# Shaping a nanobody against a bacterial LSM domain protein

The target is a bacterial LSM domain-containing protein: MPSSQEIAAMIPRLGRGARINLKLVDGGEVLGTLYGLFDDQVFFEEEEIGPIDLDRIEDLLVRVHSEQPGDPAA

The starting binder is a nanobody, numbered sequentially along its chain: QVQLQESGGGLVQPGGSLRLSCAASGSTSRIKTEGWYRQAPGKQRELVAAIASSGSTLYADSVKGRFTISRDNAKNTVYLQMNSLKPEDTAVYYCTAVLRGSSPYYWGQGTQVTVSS

Predicted complex (target, then binder):
């Protein structure tokens, strides 16, 4: 599983508008449209989705079809 | 629990200035990020500016260079200084806060800003 630093590095590479799924350390999941990273919180375009602290994120998955590379740190 | 109360809205001529205030009460020590959104008639609510507990700031492109967000930690109050106001800035401005640990947005009731000659 990626570290918080690795997840933080992915955000600028994905860019605003990317569809992402966050897997949380408590077992929850958040699906939304990426706005960006601000002060260790991931913000979403959907205002009904509250921002998520980096240290609460276990994994970040890009919602893409199988043809798109989703592994910016590979 | 956090309660937010905005003040400082009003009517101003183009090119004028206003200073909005947002006083926070309740569990204010848990606040991670505070900010301002605005909603003009018939439009979606949009982020205007944000300030983190670290002091880092974020501005929408439409307000950069004209608006300044700041915080007085002793008063638990966030300010939005709005200079060089344009008719396009006319909106209801909402104060927001987000707590540590993936909280929902907390919202104030809004304050009207009208820029008109």
């Amino acid at each position: 599983m990626p570290s918080s630093q690795e997840i933080a590095a992915m955000i600028p590479r994905l860019g605003r508008g990317a569809r992402i799924n966050l897997k949380l350390v408590d077992g929850g999941e958040v699906l939304g449209t990426l706005y960006g990273l601000f002060d260790d919180q991931v913000f979403f375009e959907e205002e009904e989705i509250g921002p998520i602290d980096l240290d609460r994120i276990e994994d970040l998955l890009v919602r893409v079809h199988s043809e798109q590379p989703g592994d910016p740190a590979a | 629990q956090v309660q937010l109360q905005e003040s400082g809205g009003g009517l101003v001529q183009p090119g004028g200035s206003l200073r909005l205030s947002c006083a926070a009460s309740g569990s204010t020590s848990r606040i991670k990020t505070e900010g301002w959104y605005r909603q003009a008639p018939g439009k979606q609510r949009e982020l205007v500016a944000a300030i983190a507990s670290s002091g880092s700031t974020l501005y929408a492109d439409s307000v950069k260079g004209r608006f300044t967000i700041s915080r007085d930690n002793a008063k638990n109050t966030v300010y939005l200084q709005m200079n060089s106001l344009k008719p396009e800035d006319t909106a209801v401005y909402y104060c927001t806060a987000v707590l540590r640990g993936s909280s929902p947005y907390y919202w104030g009731q809004g304050t009207q800003v009208t820029v008109s000659s």

The site combines target strand residues Tyr35, Phe38 and Gln41 with loops carrying Asp39 and the stretch from Glu47 to Asp53. The binder approaches with its three variable loops, CDR1 to CDR3, and part of its framework. Every structure and binding effect here is a computational prediction, with nothing measured. Each step makes one or two swaps in the reference, the best design so far.

## Around the target's Asp39 and Phe38

Consider arginine in place of the binder's Lys32, with glutamate in place of Ser102. Does the pair raise, lower or preserve predicted binding? It raises it, and both swaps enter the reference. In CDR1, Arg32 keeps lysine's contacts with target Asp39 and Gln41 and adds a salt bridge to Asp53. In CDR3, Glu102 gives up serine's packing on target Ile52 and only grazes Pro51 and Arg56. Bridging both aspartates plausibly helps, but the swaps arrive together and neighboring contacts also shift.

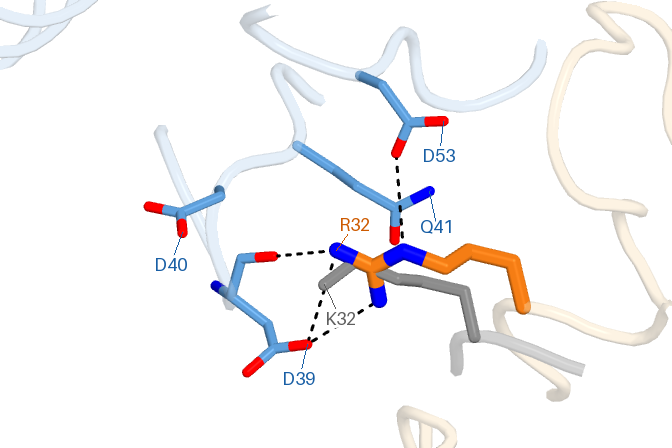
Arginine (orange) in place of Lys32 (gray), with target Asp39, Gln41 and Asp53 in blue. Here and below, any dashes link polar atoms that lie close in one sampled model; the text follows the consensus of the predictions, so the two can differ.

Is tyrosine in place of Ser54, with aspartate in place of Gly101, an upgrade? No, it is a large predicted downgrade, with no reliable binding pose. Ser54 in CDR2 hydrogen-bonds to target Asp39, while Gly101 in CDR3 lies near Asp53 and Arg56. Tyrosine may be too bulky, or the new aspartate may repel Asp53.

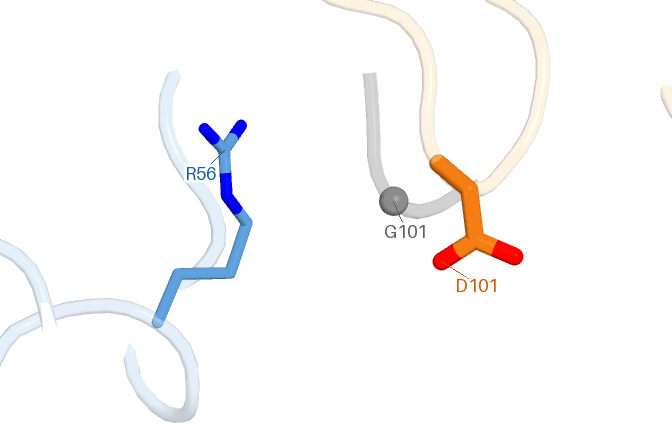
Aspartate in place of Gly101, with target Arg56.

Does methionine in place of Leu58 reduce predicted affinity? No, it leaves it about the same, and the reference stands. This CDR2 leucine rests against target Tyr35 and Phe38, and methionine also reaches Phe43. Either nonpolar chain seems to suit these rings.

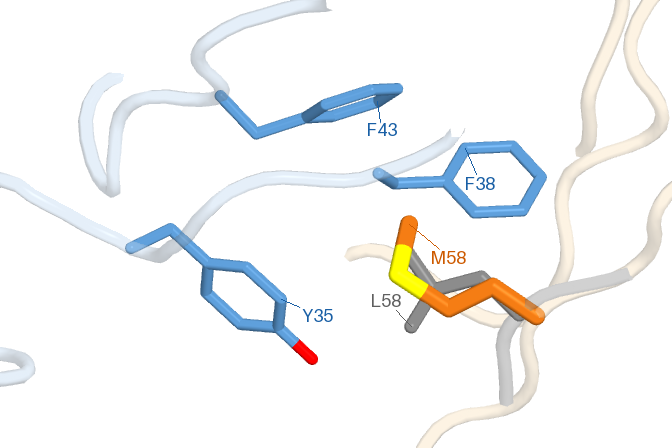
Methionine in place of Leu58, with target Tyr35, Phe38 and Phe43.

## CDR1 and the target's aspartates

Can you tell whether lysine in place of Arg32, with arginine in place of Tyr105, leaves predicted binding better or worse? Far worse, and the pose becomes uncertain. Arg32 bridges two target aspartates, and Tyr105 in CDR3 covers target Ile49, Gly50 and Pro51. The starting design holds a pose with lysine, which casts suspicion on the charge replacing that ring, though this step cannot separate the two.

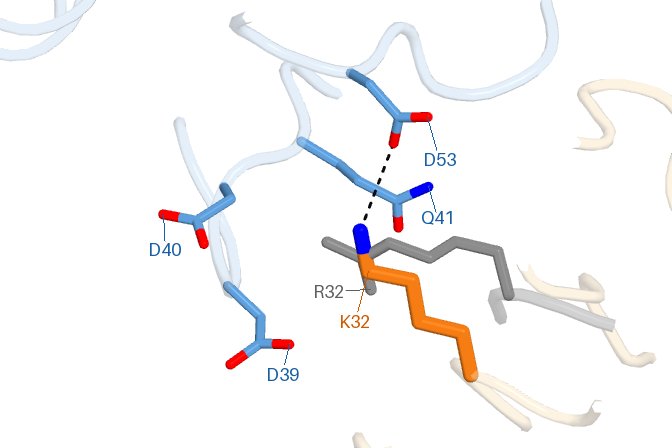
Lysine in place of Arg32, with target Asp39, Gln41 and Asp53.

In predicted binding, is phenylalanine in place of Arg32 an improvement or a regression? A large regression, without a dependable pose. Phenylalanine can neither form salt bridges with target Asp39 and Asp53 nor hydrogen-bond to the Asp39 backbone. This lone swap suggests that bulk cannot replace arginine's charge and hydrogen bonding.

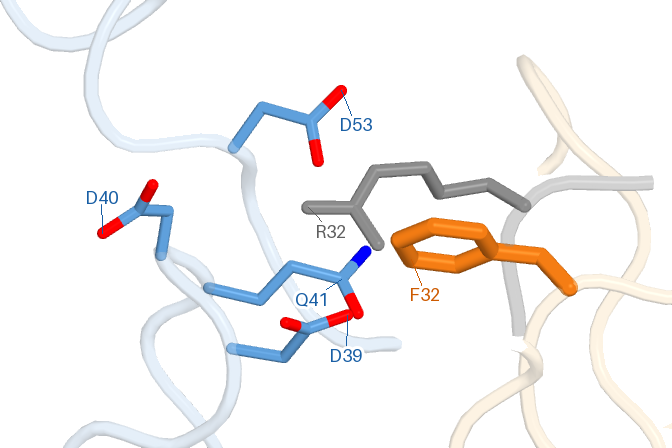
Phenylalanine in place of Arg32, with target Asp39, Gln41 and Asp53.

Consider leucine in place of Arg32, with serine in place of Thr57. What happens to predicted binding? It falls sharply, and no convincing pose emerges. Thr57 in CDR2 only brushes target Phe38, whereas leucine removes the charge facing both aspartates. That loss is the likelier cause, although it is not isolated here.

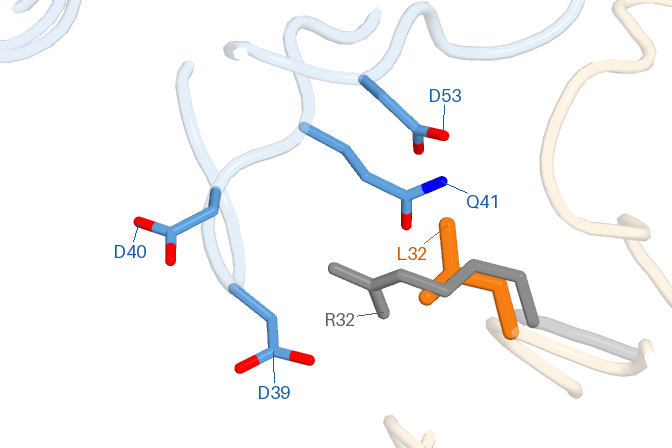
Leucine in place of Arg32, with target Asp39, Gln41 and Asp53.

## CDR3 and the target's Pro51

Is asparagine in place of Tyr105 an upgrade? No, it is a predicted downgrade. Tyrosine packs against target Ile49, Gly50 and Pro51, while asparagine merely skims Glu47, Gly50 and Pro51. A short polar side chain probably covers too little of this loop.

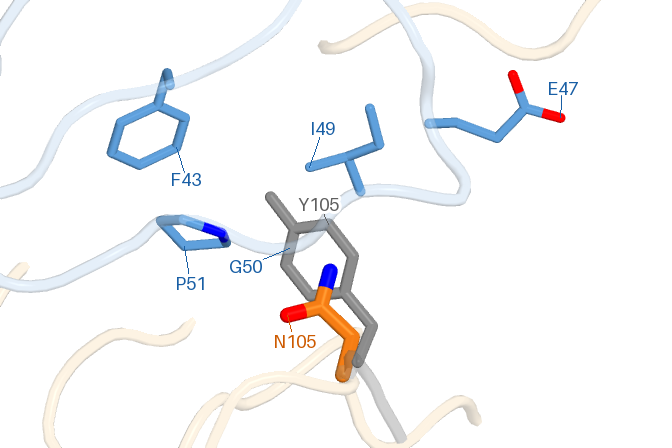
Asparagine in place of Tyr105, with target Glu47, Ile49, Gly50 and Pro51.

Does isoleucine in place of Val98 reduce predicted affinity? Yes, it does. Both side chains touch target Pro51, so the extra carbon gains no new partner, and binder Ser56 loses its hydrogen bond to target Asp39. The larger residue may nudge the binder out of position.

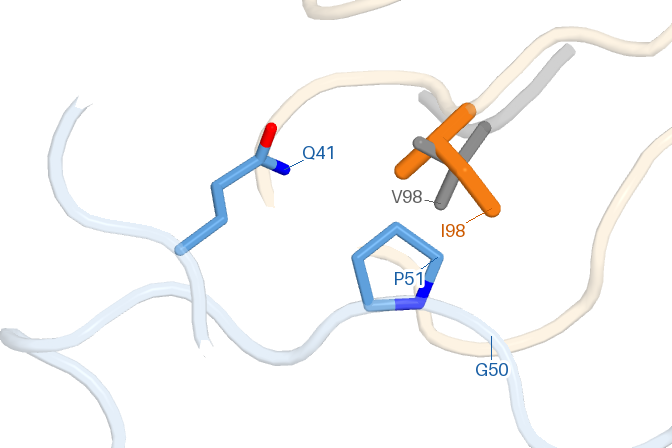
Isoleucine in place of Val98, with target Gln41, Gly50 and Pro51.

Does tryptophan in place of Tyr105 leave predicted binding better or worse? Better, and it joins the reference. Tryptophan keeps target Gly50 and Pro51 and trades Ile49 for Phe43. Its broader ring system appears to span the loop and the neighboring aromatic strand.

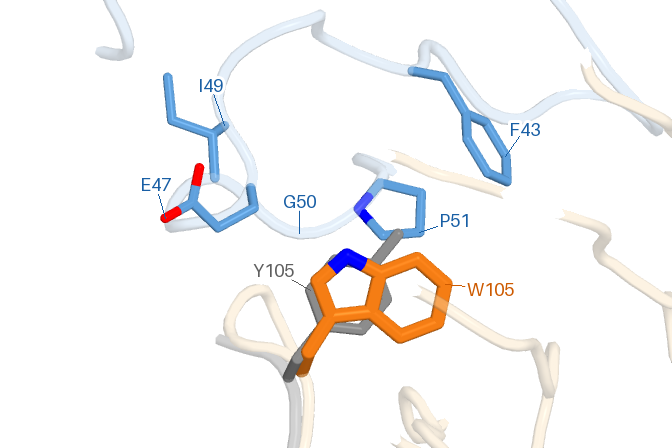
Tryptophan in place of Tyr105, with target Phe43, Ile49, Gly50 and Pro51.

## The aromatic strands and their surroundings

In predicted binding, is isoleucine in place of Thr57 an improvement or a regression? Neither; it performs on par and is not kept. Both residues make only glancing contact with target Phe38, so the added nonpolar surface probably goes unused.

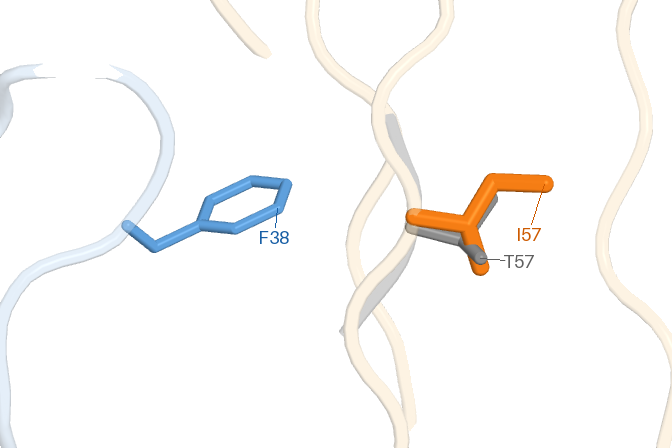
Isoleucine in place of Thr57, with target Phe38.

Consider histidine in place of Thr33, with tyrosine in place of Arg100. Is predicted binding raised, lowered or preserved? It is greatly lowered, leaving no trustworthy pose. Thr33 in CDR1 hydrogen-bonds to target Gln41, and Arg100 in CDR3 sits at the edge of Asp53. Histidine may crowd the former site, or tyrosine may remove a useful charge near the latter.

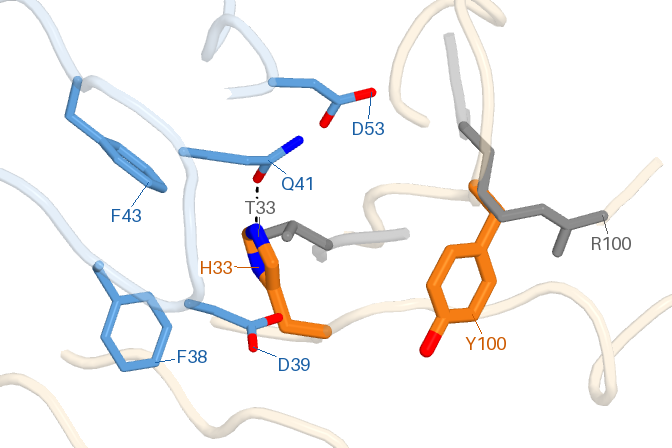
Histidine in place of Thr33 and tyrosine in place of Arg100, with target Gln41 and Asp53.

Is isoleucine in place of Leu58, with glycine in place of Ser103, an upgrade? No, it is a large predicted downgrade. Leucine now touches target Tyr35, Phe38 and Phe43, but isoleucine retains only Phe38, perhaps because it branches closer to the backbone. Glycine loses serine's hydrogen bonds to target Arg56 and the Gly50 backbone. Binder Leu47 and Ala50 also leave Phe43, and either swap could be responsible.

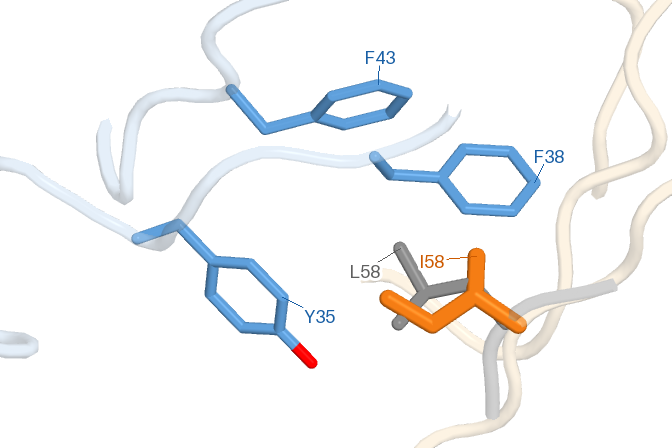
Isoleucine in place of Leu58, with target Tyr35, Phe38 and Phe43.

Does isoleucine in place of Arg32, with threonine in place of Ser56, reduce predicted affinity? Yes, severely, and the pose cannot be trusted. Both original residues hydrogen-bond to target Asp39. The result fits the other nonpolar swaps at position 32, though threonine's extra methyl near target Phe38 may contribute.

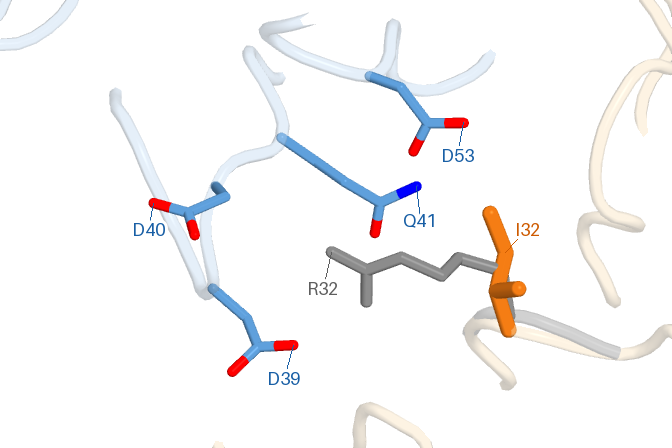
Isoleucine in place of Arg32, laid onto the earlier design's pose, with target Asp39, Gln41 and Asp53.

Can you tell whether methionine in place of Leu58, with phenylalanine in place of Pro104, leaves predicted binding better or worse? Far better, and both enter the reference. Met58 meets the same three target rings as leucine. Phe104 in CDR3 lightly touches target Glu48 and Gly50, where proline grazes only Gly50. Target Glu47 regains a salt bridge with binder Arg45 but loses contact with binder Tyr37. These modest changes hardly explain the gain. Methionine alone is neutral in an earlier background, which hints at Phe104 or the combination without settling the matter.

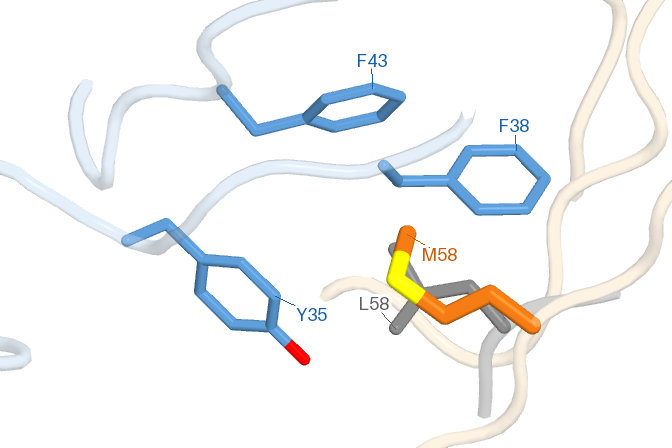
Methionine in place of Leu58, with target Tyr35, Phe38 and Phe43.

In predicted binding, is leucine in place of Thr33, with isoleucine in place of Trp105, an improvement or a regression? A large regression. Leu33 trades the hydrogen bond to target Gln41 for packing against Phe38 and Phe43. Ile105 keeps Pro51 but loses Phe43 and Gly50. Binder Leu47 and Ala50 also lose Phe43, and Ser56 its hydrogen bond to Asp39, so the pair seems to unsettle the wider interface.

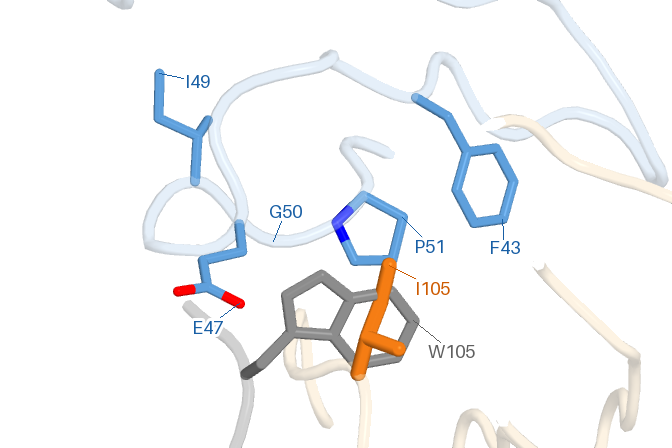
Isoleucine in place of Trp105, with target Phe43, Gly50 and Pro51.

Consider leucine in place of Ala52. Does it raise, lower or preserve predicted binding? It lowers it greatly. This CDR2 alanine nestles against target Phe38 and Asp39, whereas leucine meets Asp39 and Gln41. Binder Arg32 loses its bonds to Asp39 and pairs with Asp40 instead. The added bulk probably displaces that polar network.

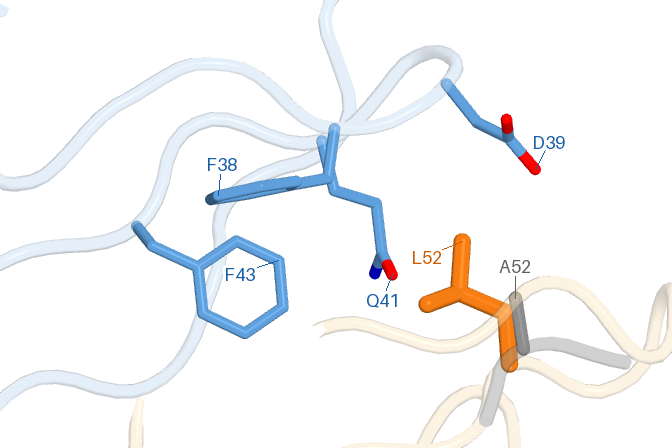
Leucine in place of Ala52, with target Phe38, Asp39 and Gln41.

## What the target wants

The best design, predicted to bind far better than the start, carries Arg32, Met58, Glu102, Phe104 and Trp105: QVQLQESGGGLVQPGGSLRLSCAASGSTSRIRTEGWYRQAPGKQRELVAAIASSGSTMYADSVKGRFTISRDNAKNTVYLQMNSLKPEDTAVYYCTAVLRGESFWYWGQGTQVTVSS

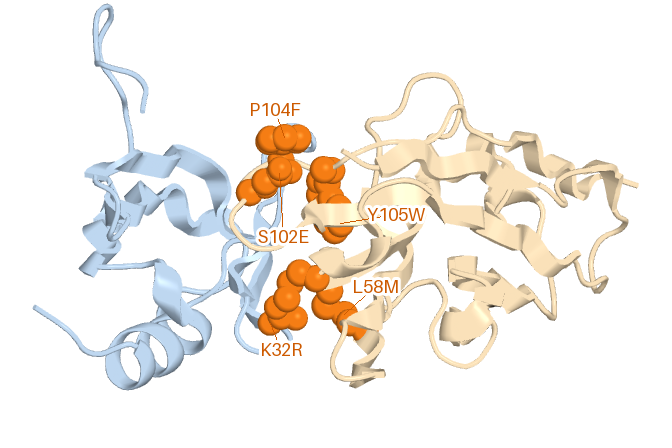
The final complex, with the target pale blue, the binder pale orange and the changed side chains as orange spheres.

The predictions favor a positive charge at binder position 32, with arginine reaching both target Asp39 and Asp53. Around it they favor small residues: alanine at 52, serines at 54 and 56 bonding to Asp39, and threonine at 33 bonding to Gln41.

They also favor a broad aromatic side chain at 105, preferably tryptophan, across target Phe43, Gly50 and Pro51. Leucine or methionine at 58 suits the target's aromatic strands, and valine at 98 suits Pro51. Ser103 links to target Gly50 and Arg56. Glu102 and Phe104 are worth keeping, though their individual contributions are unresolved.

The swaps to avoid, on these predictions, are nonpolar residues at 32, nonaromatic ones at 105, and extra bulk at 52 or 98.